The target is an acyl carrier protein from Alphaproteobacteria, a member of a family of small proteins that carry growing acyl chains between enzymes. Its sequence is: MTMEPSVIRQGLETIGMGPVRLNCALEGAELFGSAGLLNSLELVQFITALCELTRIDVEDFIHGGPEGLQGIFANVTALGSFLGTRLSMAMEA

The binder is an antibody Fv, with heavy (VH) and light (VL) variable domains, and it starts as: VH: EVQLVESGGGLVQPGGSLRLSCAASGFLISNNAIHWVRQAPGKGLEWVASINARNGKTYYADSVKGRFTISADTSKNTAYLQMNSLRAEDTAVYYCARESIINGDVVFDYWGQGTLVTVSS VL: DIQMTQSPSSLSASVGDRVTITCRASQSISNELAWYQQKPGKAPKLLIYSASSLQSGVPSRFSGSRSGTDFTLTISSLQPEDFATYYCQQLDSLPLTFGQGTKVEIK

Computed backbone of the complex, before any changes:
């Protein structure tokens, strides 16, 4: 798991995810996909919250390639890696 | 076919101990959380404890904290409830239930048939 | 802890009647509510999850709805096999809590 759990937690809390579902997500449950915790509406809301928290452009989430949103939002580990990469690249540039 | 089978119930004196088993088939408990829910005779349902078998995290109702311990053995596909310092108010049918995520929500989609625990002098 | 207040505690109805059972949560639980049917000597059976979603294999005469913290289970045309006790359960927060139950008796 990446070291960005506070941003992911804040984003999930912002969209109104209750404590039980939040714990499931943070413990590694699928976020978006066939058995995922987020439906399409919640995913859009979550992306909006993450963009506000991280200043990452919404286009970076949407244009992630053939497995884009499902890959980025597979679980908190995958999302943390995506966020860490974007924040790391901005800092070193 | 998904099945949960409880066992280990019986008659025990106050202060005694019992260990309940919840044997799962048709799915791997390592992919789900398992819950214990009890029902005193003629009464409603009360959540008791849960375990996420993948990471071993456990949660307990206040009424049983310090006395009951939930655990899982993924090699036997079985969850356990160790009940110590039993009291008369612990008398109940104990069910195990599978927690699943369906359409983004947590649900108890399969239940065992229960095992009776009677705590009496 | 979230209290689930279920009403009525019991009711009698005839085959074919429309039956309505309600649960009120003591605080917001979003849509994190399930309805169960329990027949004597049997384990609870899931009917409705997410407040209004029908579980696979459950007859369409069962439906669930939400208005704020008030949740309703409806049986549109009661059948003889619907004689049972019904429970709501909130799954928003630990400890998970159930309503007290509603016993449905067929006249």
């Amino acid at each position: 798991m990446t070291m960005e759990p506070s941003v992911i937690r804040q984003g999930l809390e912002t969209i109104g995810m209750g404590p039980v579902r939040l714990n499931c997500a943070l413990e590694g449950a699928e976020l978006f996909g066939s058995a995922g915790l987020l439906n399409s509406l919640e995913l859009v809301q979550f992306i909006t919250a993450l963009c506000e928290l991280t200043r990452i452009d919404v286009e970076d989430f949407i244009h992630g390639g053939p497995e884009g949103l499902q890959g980025i939002f597979a679980n908190v580990t995958a999302l943390g890696s995506f966020l860490g990469t974007r924040l790391s690249m901005a800092m070193e540039a | 076919e998904v099945q949960l089978v409880e066992s280990g119930g019986g008659l025990v004196q106050p202060g005694g101990s019992l260990r309940l088993s919840c044997a799962a088939s048709g799915f791997l408990i390592s992919n789900n959380a398992i819950h214990w829910v009890r029902q005193a005779p003629g009464k409603g349902l009360e959540w008791v404890a849960s375990i996420n078998a993948r990471n071993g995290k456990t949660y307990y109702a206040d009424s049983v904290k310090g006395r009951f311990t939930i655990s899982a053995d993924t090699s036997k596909n079985t969850a356990y409830l160790q009940m110590n310092s039993l009291r008369a108010e612990d008398t109940a049918v104990y069910y195990c239930a599978r927690e699943s995520i369906i359409n983004g929500d947590v649900v108890f989609d399969y239940w065992g048939q229960g095992t009776l625990v009677t705590v009496s002098s | 802890d979230i209290q689930m207040t279920q009403s009525p505690s019991s009711l009698s109805a005839s085959v074919g009647d429309r039956v309505t059972i309600t649960c009120r949560a003591s605080q917001s639980i979003s849509n994190e509510l399930a309805w169960y049917q329990q027949k004597p000597g049997k384990a609870p059976k899931l009917l409705i999850y997410s407040a209004s979603s029908l579980q696979s294999g459950v007859p369409s005469r069962f439906s669930g709805s939400r208005s704020g913290t008030d949740f309703t289970l409806t049986i549109s045309s009661l059948q003889p096999e619907d004689f049972a006790t019904y429970y709501c359960q909130q799954l928003d927060s630990l400890p998970l809590t159930f309503g007290q139950g509603t016993k449905v008796e067929i006249k």

The site lies between target residues Gly18 and Glu42. It combines helical residues, including Val20, Arg21, Cys24 and Glu27, with a loop that takes in Phe32 through Asn39. Numbering is sequential along each chain, and binder residues are marked VH or VL. All structures and binding effects here come from computer modelling, not from measurement.

Each variant is made from the parent sequence, the best design so far. At first this is the starting design, which the model cannot place reliably on the target.

What is the binding outcome of changing VH Asn31 to Ser, VH Asn103 to Arg and VL Glu32 to Asp? A predicted reduction. Neither the parent sequence nor the variant has a trustworthy position on the target, so there are no contacts to explain the loss.

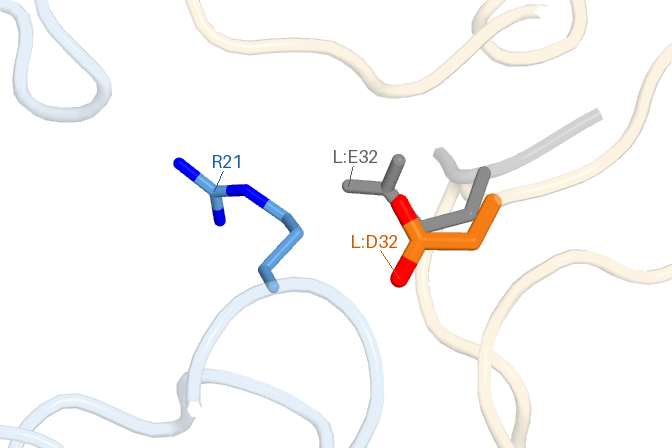
VL Glu32 to Asp is shown with the old side chain in gray, the new one in orange and target Arg21 in blue. In every panel, a dashed line is a polar contact in that particular model; the text goes by what most predictions agree on, which may be fewer bonds.

Would you expect VH Arg54 to Lys, VH Ile101 to Trp and VL Ser93 to Tyr to loosen this binder's hold on the target? Yes, the predicted hold loosens. The variant adds two large aromatic rings, but its placement is still uncertain and the cause cannot be traced.

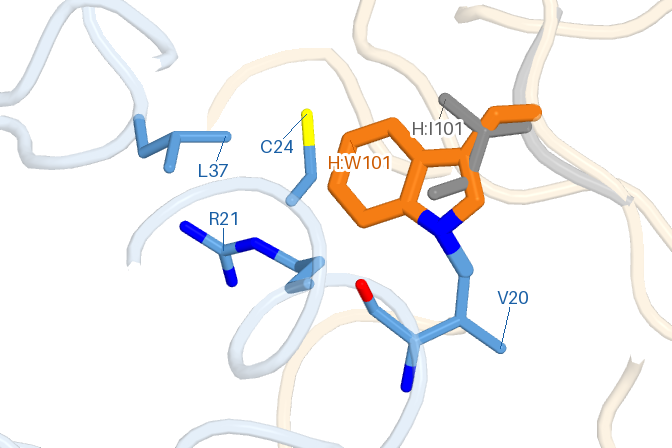
VH Ile101 to Trp appears with target Val20, Cys24 and Leu37, the old binder overlaid on the new pose.

What happens to binding if we go with VH Asn52 to Gly, VH Tyr59 to Gly and VH Gly104 to Leu? Computed binding gets weaker. CDR-H2 loses two side chains and CDR-H3 gains one, again without a dependable structure to interpret. The starting design remains the parent sequence.

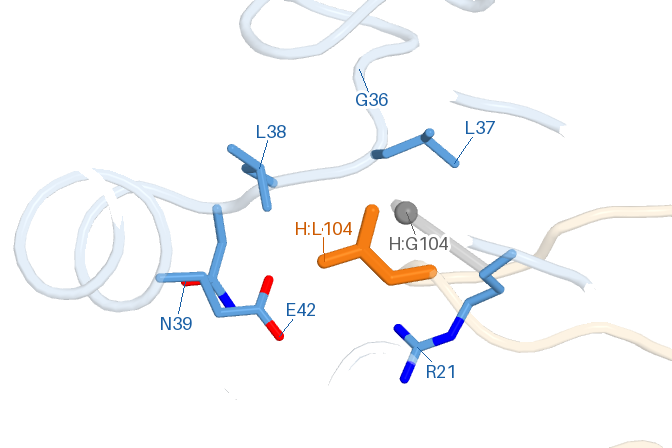
VH Gly104 to Leu is drawn with target Arg21, Gly36 and Leu37.

Does combining VH Asn103 to Arg, VH Asp105 to Gly and VL Glu32 to Asp help or hurt? It helps greatly in the prediction, and the binder now takes a well-defined position. In CDR-H3, VH Arg103 lies against target Phe32, Gly33 and Asn39, hydrogen bonds to the Gly33 backbone, and pairs its own backbone with that of target Ser34. In CDR-L1, VL Asp32 forms a salt bridge with target Arg21, while VH Gly105 only grazes target Arg21 and Leu37.

Two of these replacements also occur in the first variant, which suggests that VH Gly105 matters, perhaps by letting CDR-H3 bend into place. That variant also carries VH Ser31, however, so the glycine's effect is not isolated. All three replacements enter the parent sequence.

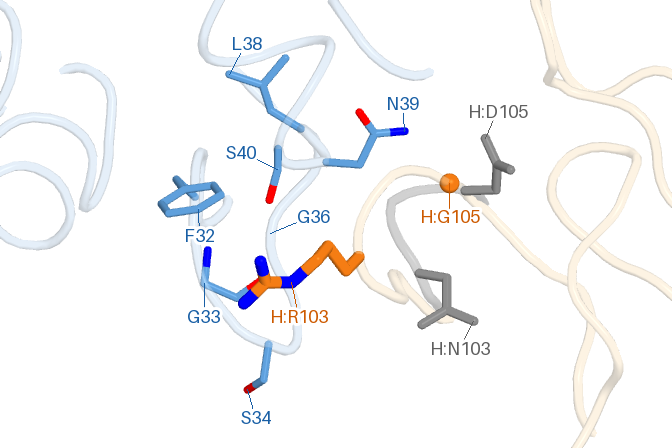
VH Asn103 to Arg and VH Asp105 to Gly are shown with target Phe32, Gly33, Ser34 and Asn39.

What is the outcome of VH Gly104 to Arg alone? A large reduction in predicted binding. The glycine's backbone hydrogen bonds to target Arg21 and to the backbone of target Gly36, whereas with arginine the model finds no clear binding position. A long side chain probably cannot fit where backbones approach so closely, and its positive charge may also repel target Arg21.

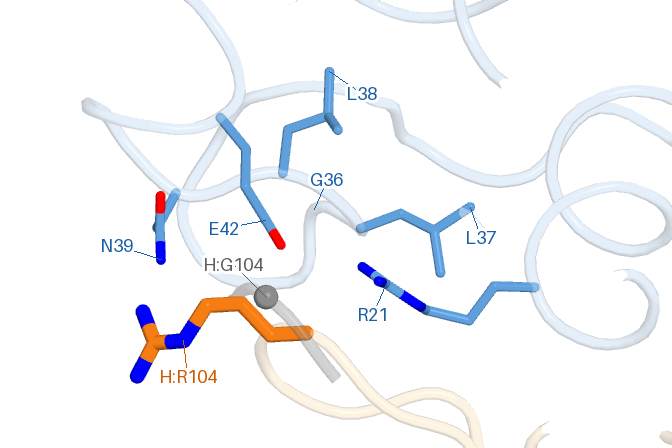
VH Gly104 to Arg appears with target Arg21, Gly36 and Asn39.

Would you expect VH Tyr59 to Trp, VH Ile101 to Glu and VH Arg103 to Gln to loosen the hold? Yes, the modelled hold loosens sharply, and the placement becomes unreliable. In the parent sequence, VH Tyr59 hydrogen bonds to target Asn23, VH Ile101 nestles against target Cys24, Gly36 and Leu37, and VH Arg103 lines the target loop. A charge in the isoleucine's largely nonpolar setting is plausibly costly, though any of the three could contribute.

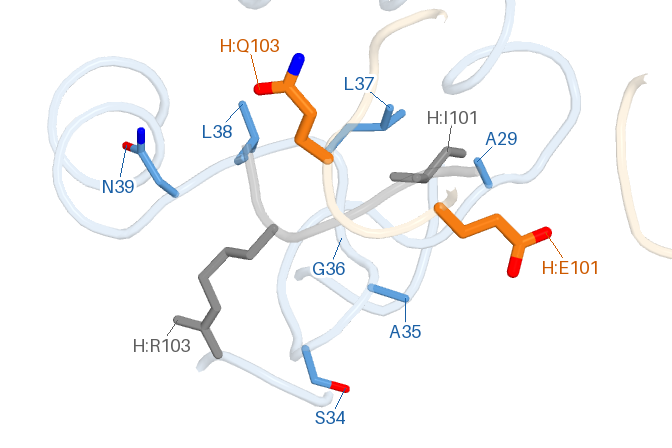
VH Arg103 to Gln and VH Ile101 to Glu are overlaid on the earlier pose, with target Ser34, Gly36 and Leu37.

What happens if we go with VH Asn55 to Arg, VH Glu99 to Leu and VH Gly104 to Asp? Predicted binding gets much weaker, and no convincing complex emerges. Beforehand, VH Asn55 hydrogen bonds to target Glu27 and VH Glu99 just brushes target Cys24. Losing the closely fitted VH Gly104 is a likely culprit, although its share cannot be separated from the rest.

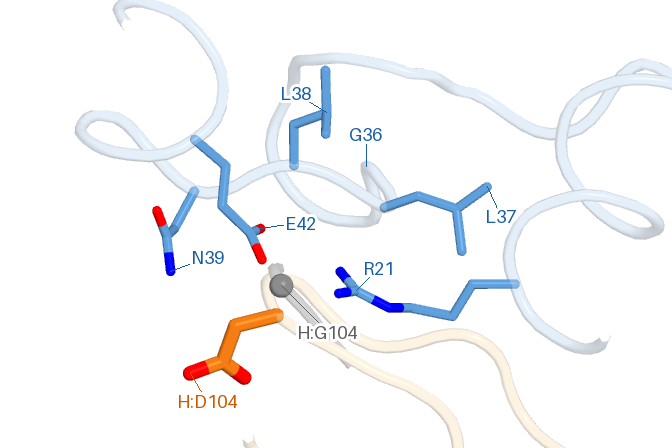
VH Gly104 to Asp is drawn with target Arg21, Gly36 and Glu42.

Does pairing VL Asp32 to Leu with VL Leu91 to Phe help or hurt? It hurts badly in the model, leaving the binder's position unresolved. Leucine cannot reproduce the aspartate's salt bridge to target Arg21. VL Leu91, in CDR-L3, only skims target Val20, and a rigid ring there might crowd neighboring loops. Either replacement could be responsible.

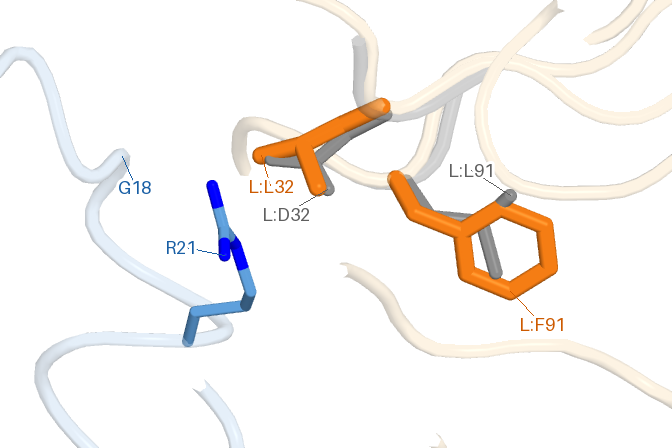
VL Asp32 to Leu and VL Leu91 to Phe are overlaid on the earlier pose, with target Gly18 and Arg21.

What is the binding outcome of VH Arg103 to Gly? A computed reduction. Glycine keeps none of the arginine's steady contacts with target Phe32, Gly33, Ser34 and Asn39. Target Arg21 also loses its packing with VH Val106 and its salt bridge with VL Asp32, so the arginine may help seat the binder beyond its own patch.

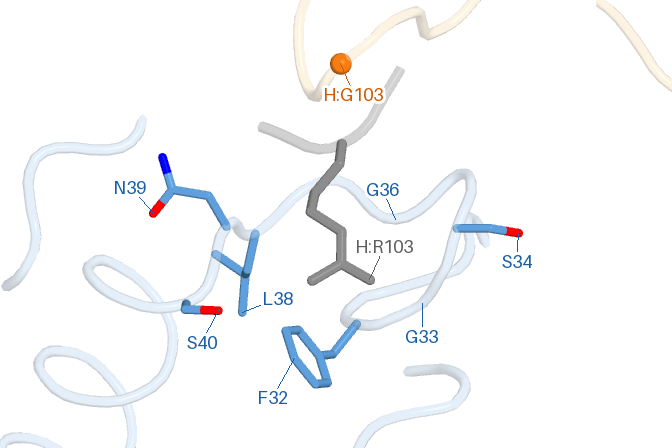
VH Arg103 to Gly is shown with target Phe32, Gly33, Ser34 and Asn39.

Would you expect VH Asn31 to Ser and VL Asp32 to Gln to loosen the hold? No, they are predicted to tighten it, and both join the parent sequence. Neither residue at VH position 31, in CDR-H1, makes lasting contact with the target. VL Gln32 still rests against target Arg21 but, being neutral, forms no salt bridge. VH Arg103 also stops packing against target Phe32 and Asn39, as does VH Val106 against target Arg21. These losses do not explain the gain, but they do suggest that the salt bridge is dispensable.

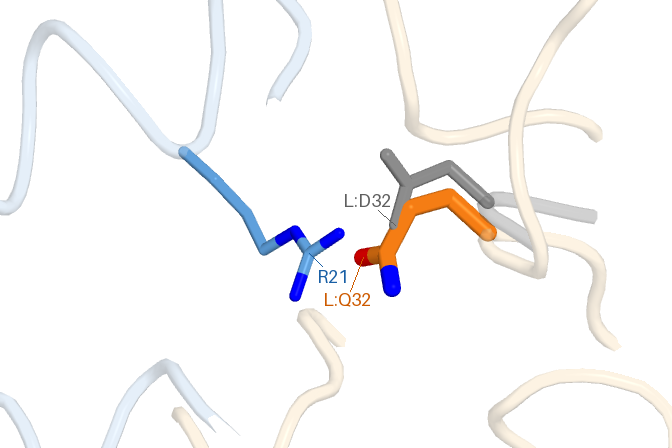
VL Asp32 to Gln appears with target Arg21.

What happens to binding with VH Gly104 to His and VL Leu91 to Phe? It is predicted to get far weaker, with no settled pose. One ring replaces the glycine that bonds to target Arg21 and Gly36, and another replaces the leucine at the edge of target Val20. Crowding is plausible at either spot.

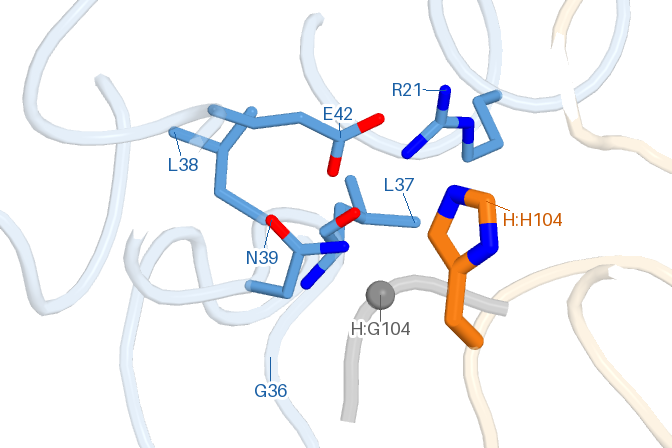
VH Gly104 to His is overlaid on the earlier pose, with target Arg21, Gly36 and Leu37.

Does VH Gly104 to Arg help or hurt in the current parent sequence? It hurts predicted binding severely, and the binder again cannot be placed with confidence. The glycine has the same backbone bonds to target Arg21 and Gly36 as before, so the apparent lack of room persists with the newer replacements.

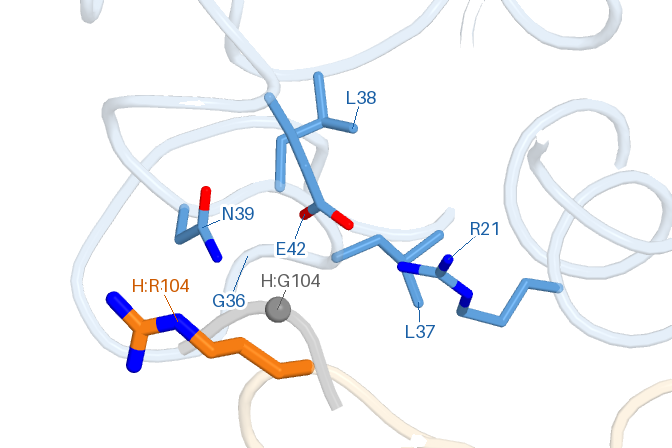
VH Gly104 to Arg is drawn with target Arg21, Gly36 and Leu38.

What is the outcome of VH Tyr59 to Leu with VL Leu91 to Met? No meaningful shift in computed binding, so the parent sequence stays. VH Leu59 has no hydroxyl and gives up the hydrogen bond to target Asn23. VL Met91 touches target Val20 as lightly as leucine does, and VH Ile101 gains packing with target Ala35. Either the tyrosine's bond contributes little or the changes offset one another.

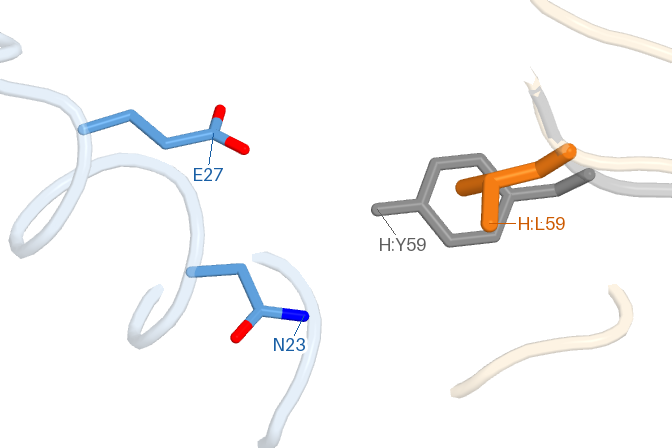
VH Tyr59 to Leu is shown with target Asn23 and Glu27.

Would you expect VH Ile102 to Pro and VL Leu94 to Ile to loosen the hold? Yes, it loosens in the model. VH Ile102 brushes target Ser34 and Gly36, while proline reaches only Gly36. Next door, VH Arg103 loses its backbone pairing with target Ser34, though it regains a hydrogen bond to target Gly33 and packing with target Asn39. VL Leu94 sits snugly on target Val20, which isoleucine, branching nearer the backbone, scarcely meets. A stiffer loop and poorer packing may both contribute.

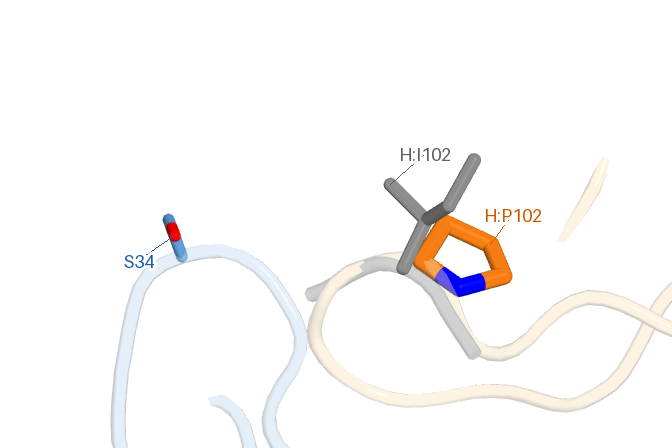
VH Ile102 to Pro appears with target Ser34.

What happens if we go with VH Glu99 to Phe? Predicted binding improves, and the replacement is kept. The glutamate makes only glancing contact with target Cys24, whereas the ring packs against both Cys24 and Val20. Hydrophobic bulk probably suits this nonpolar patch on the helix better than a carboxylate, which is costly to shield from water. Elsewhere, VH Val106 gives up its packing with target Val20, and VH Arg103 settles against target Asn39 again.

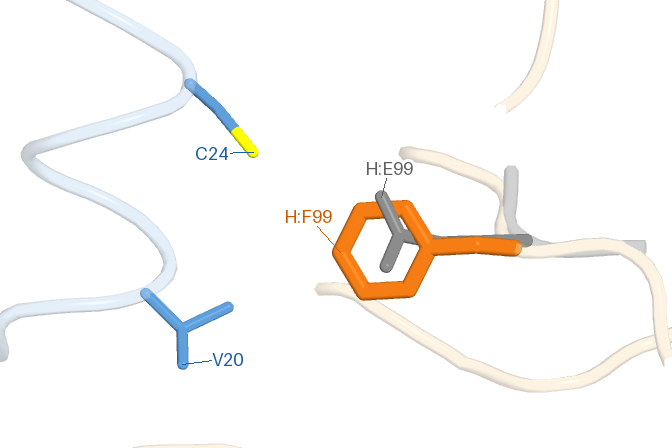
VH Glu99 to Phe is drawn with target Val20 and Cys24.

Does VH Asn52 to Gln together with VH Gly104 to Pro help or hurt? It hurts modelled binding greatly. The longer VH Gln52 loses the hydrogen bond to target Glu27. VH Pro104 keeps the backbone bond to target Arg21 and packs against target Asn39, but loses the bond to target Gly36, consistent with proline's lack of a backbone NH. VH Ile101 no longer packs against target Gly36, and VH Arg103 trades packing with target Asn39 for a bond to target Gly33. Both replacements may share the blame.

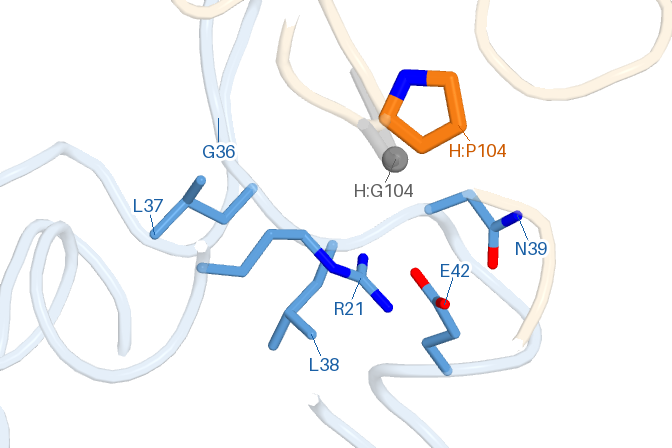
VH Gly104 to Pro is shown with target Arg21, Gly36 and Asn39.

The best design overall carries VH Ser31, VH Phe99, VH Arg103, VH Gly105 and VL Gln32. It has a confidently modelled interface and is predicted to bind far better than the start. Its sequence is: VH: EVQLVESGGGLVQPGGSLRLSCAASGFLISSNAIHWVRQAPGKGLEWVASINARNGKTYYADSVKGRFTISADTSKNTAYLQMNSLRAEDTAVYYCARFSIIRGGVVFDYWGQGTLVTVSS VL: DIQMTQSPSSLSASVGDRVTITCRASQSISNQLAWYQQKPGKAPKLLIYSASSLQSGVPSRFSGSRSGTDFTLTISSLQPEDFATYYCQQLDSLPLTFGQGTKVEIK

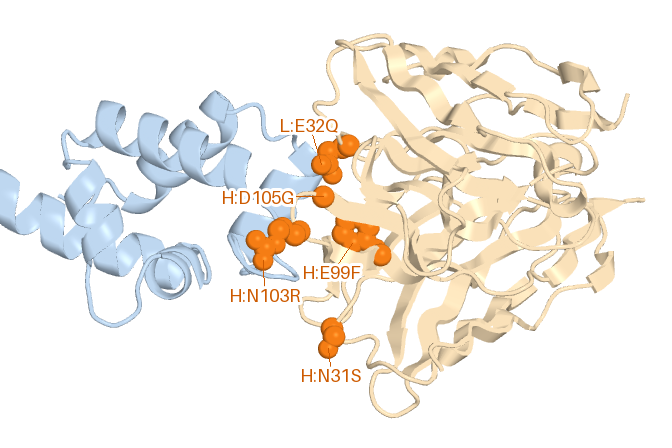
The final complex shows the target in pale blue and the binder in pale orange, with side chains that differ from the start as orange spheres.

The predictions favor a CDR-H3 that meets the target loop backbone to backbone. That calls for glycine at VH position 104, bonding to target Arg21 and Gly36, and arginine at VH position 103, along target Ser34 and Asn39, possibly aided by a flexible VH Gly105. They also favor hydrophobic side chains over target Val20, Cys24 and Leu37, supplied by VH Phe99, VH Ile101 and VL Leu94.

Around this core, target Glu27 takes hydrogen bonds from VH Asn52, VH Arg54 and VH Asn55, and a salt bridge from VH Lys57. VL Asp92 pairs backbones with target Val20, and VL Ser93 rests on target Pro19. None of these positions is tested alone. Beside target Arg21, the neutral, polar VL Gln32 appears sufficient.

The predictions argue most clearly against replacing VH Gly104 or stripping the side chain from VH Arg103. Less certainly, since the evidence comes from combined replacements, they disfavor a charge at VH position 101, proline at VH position 102 and an aromatic ring at VL position 91.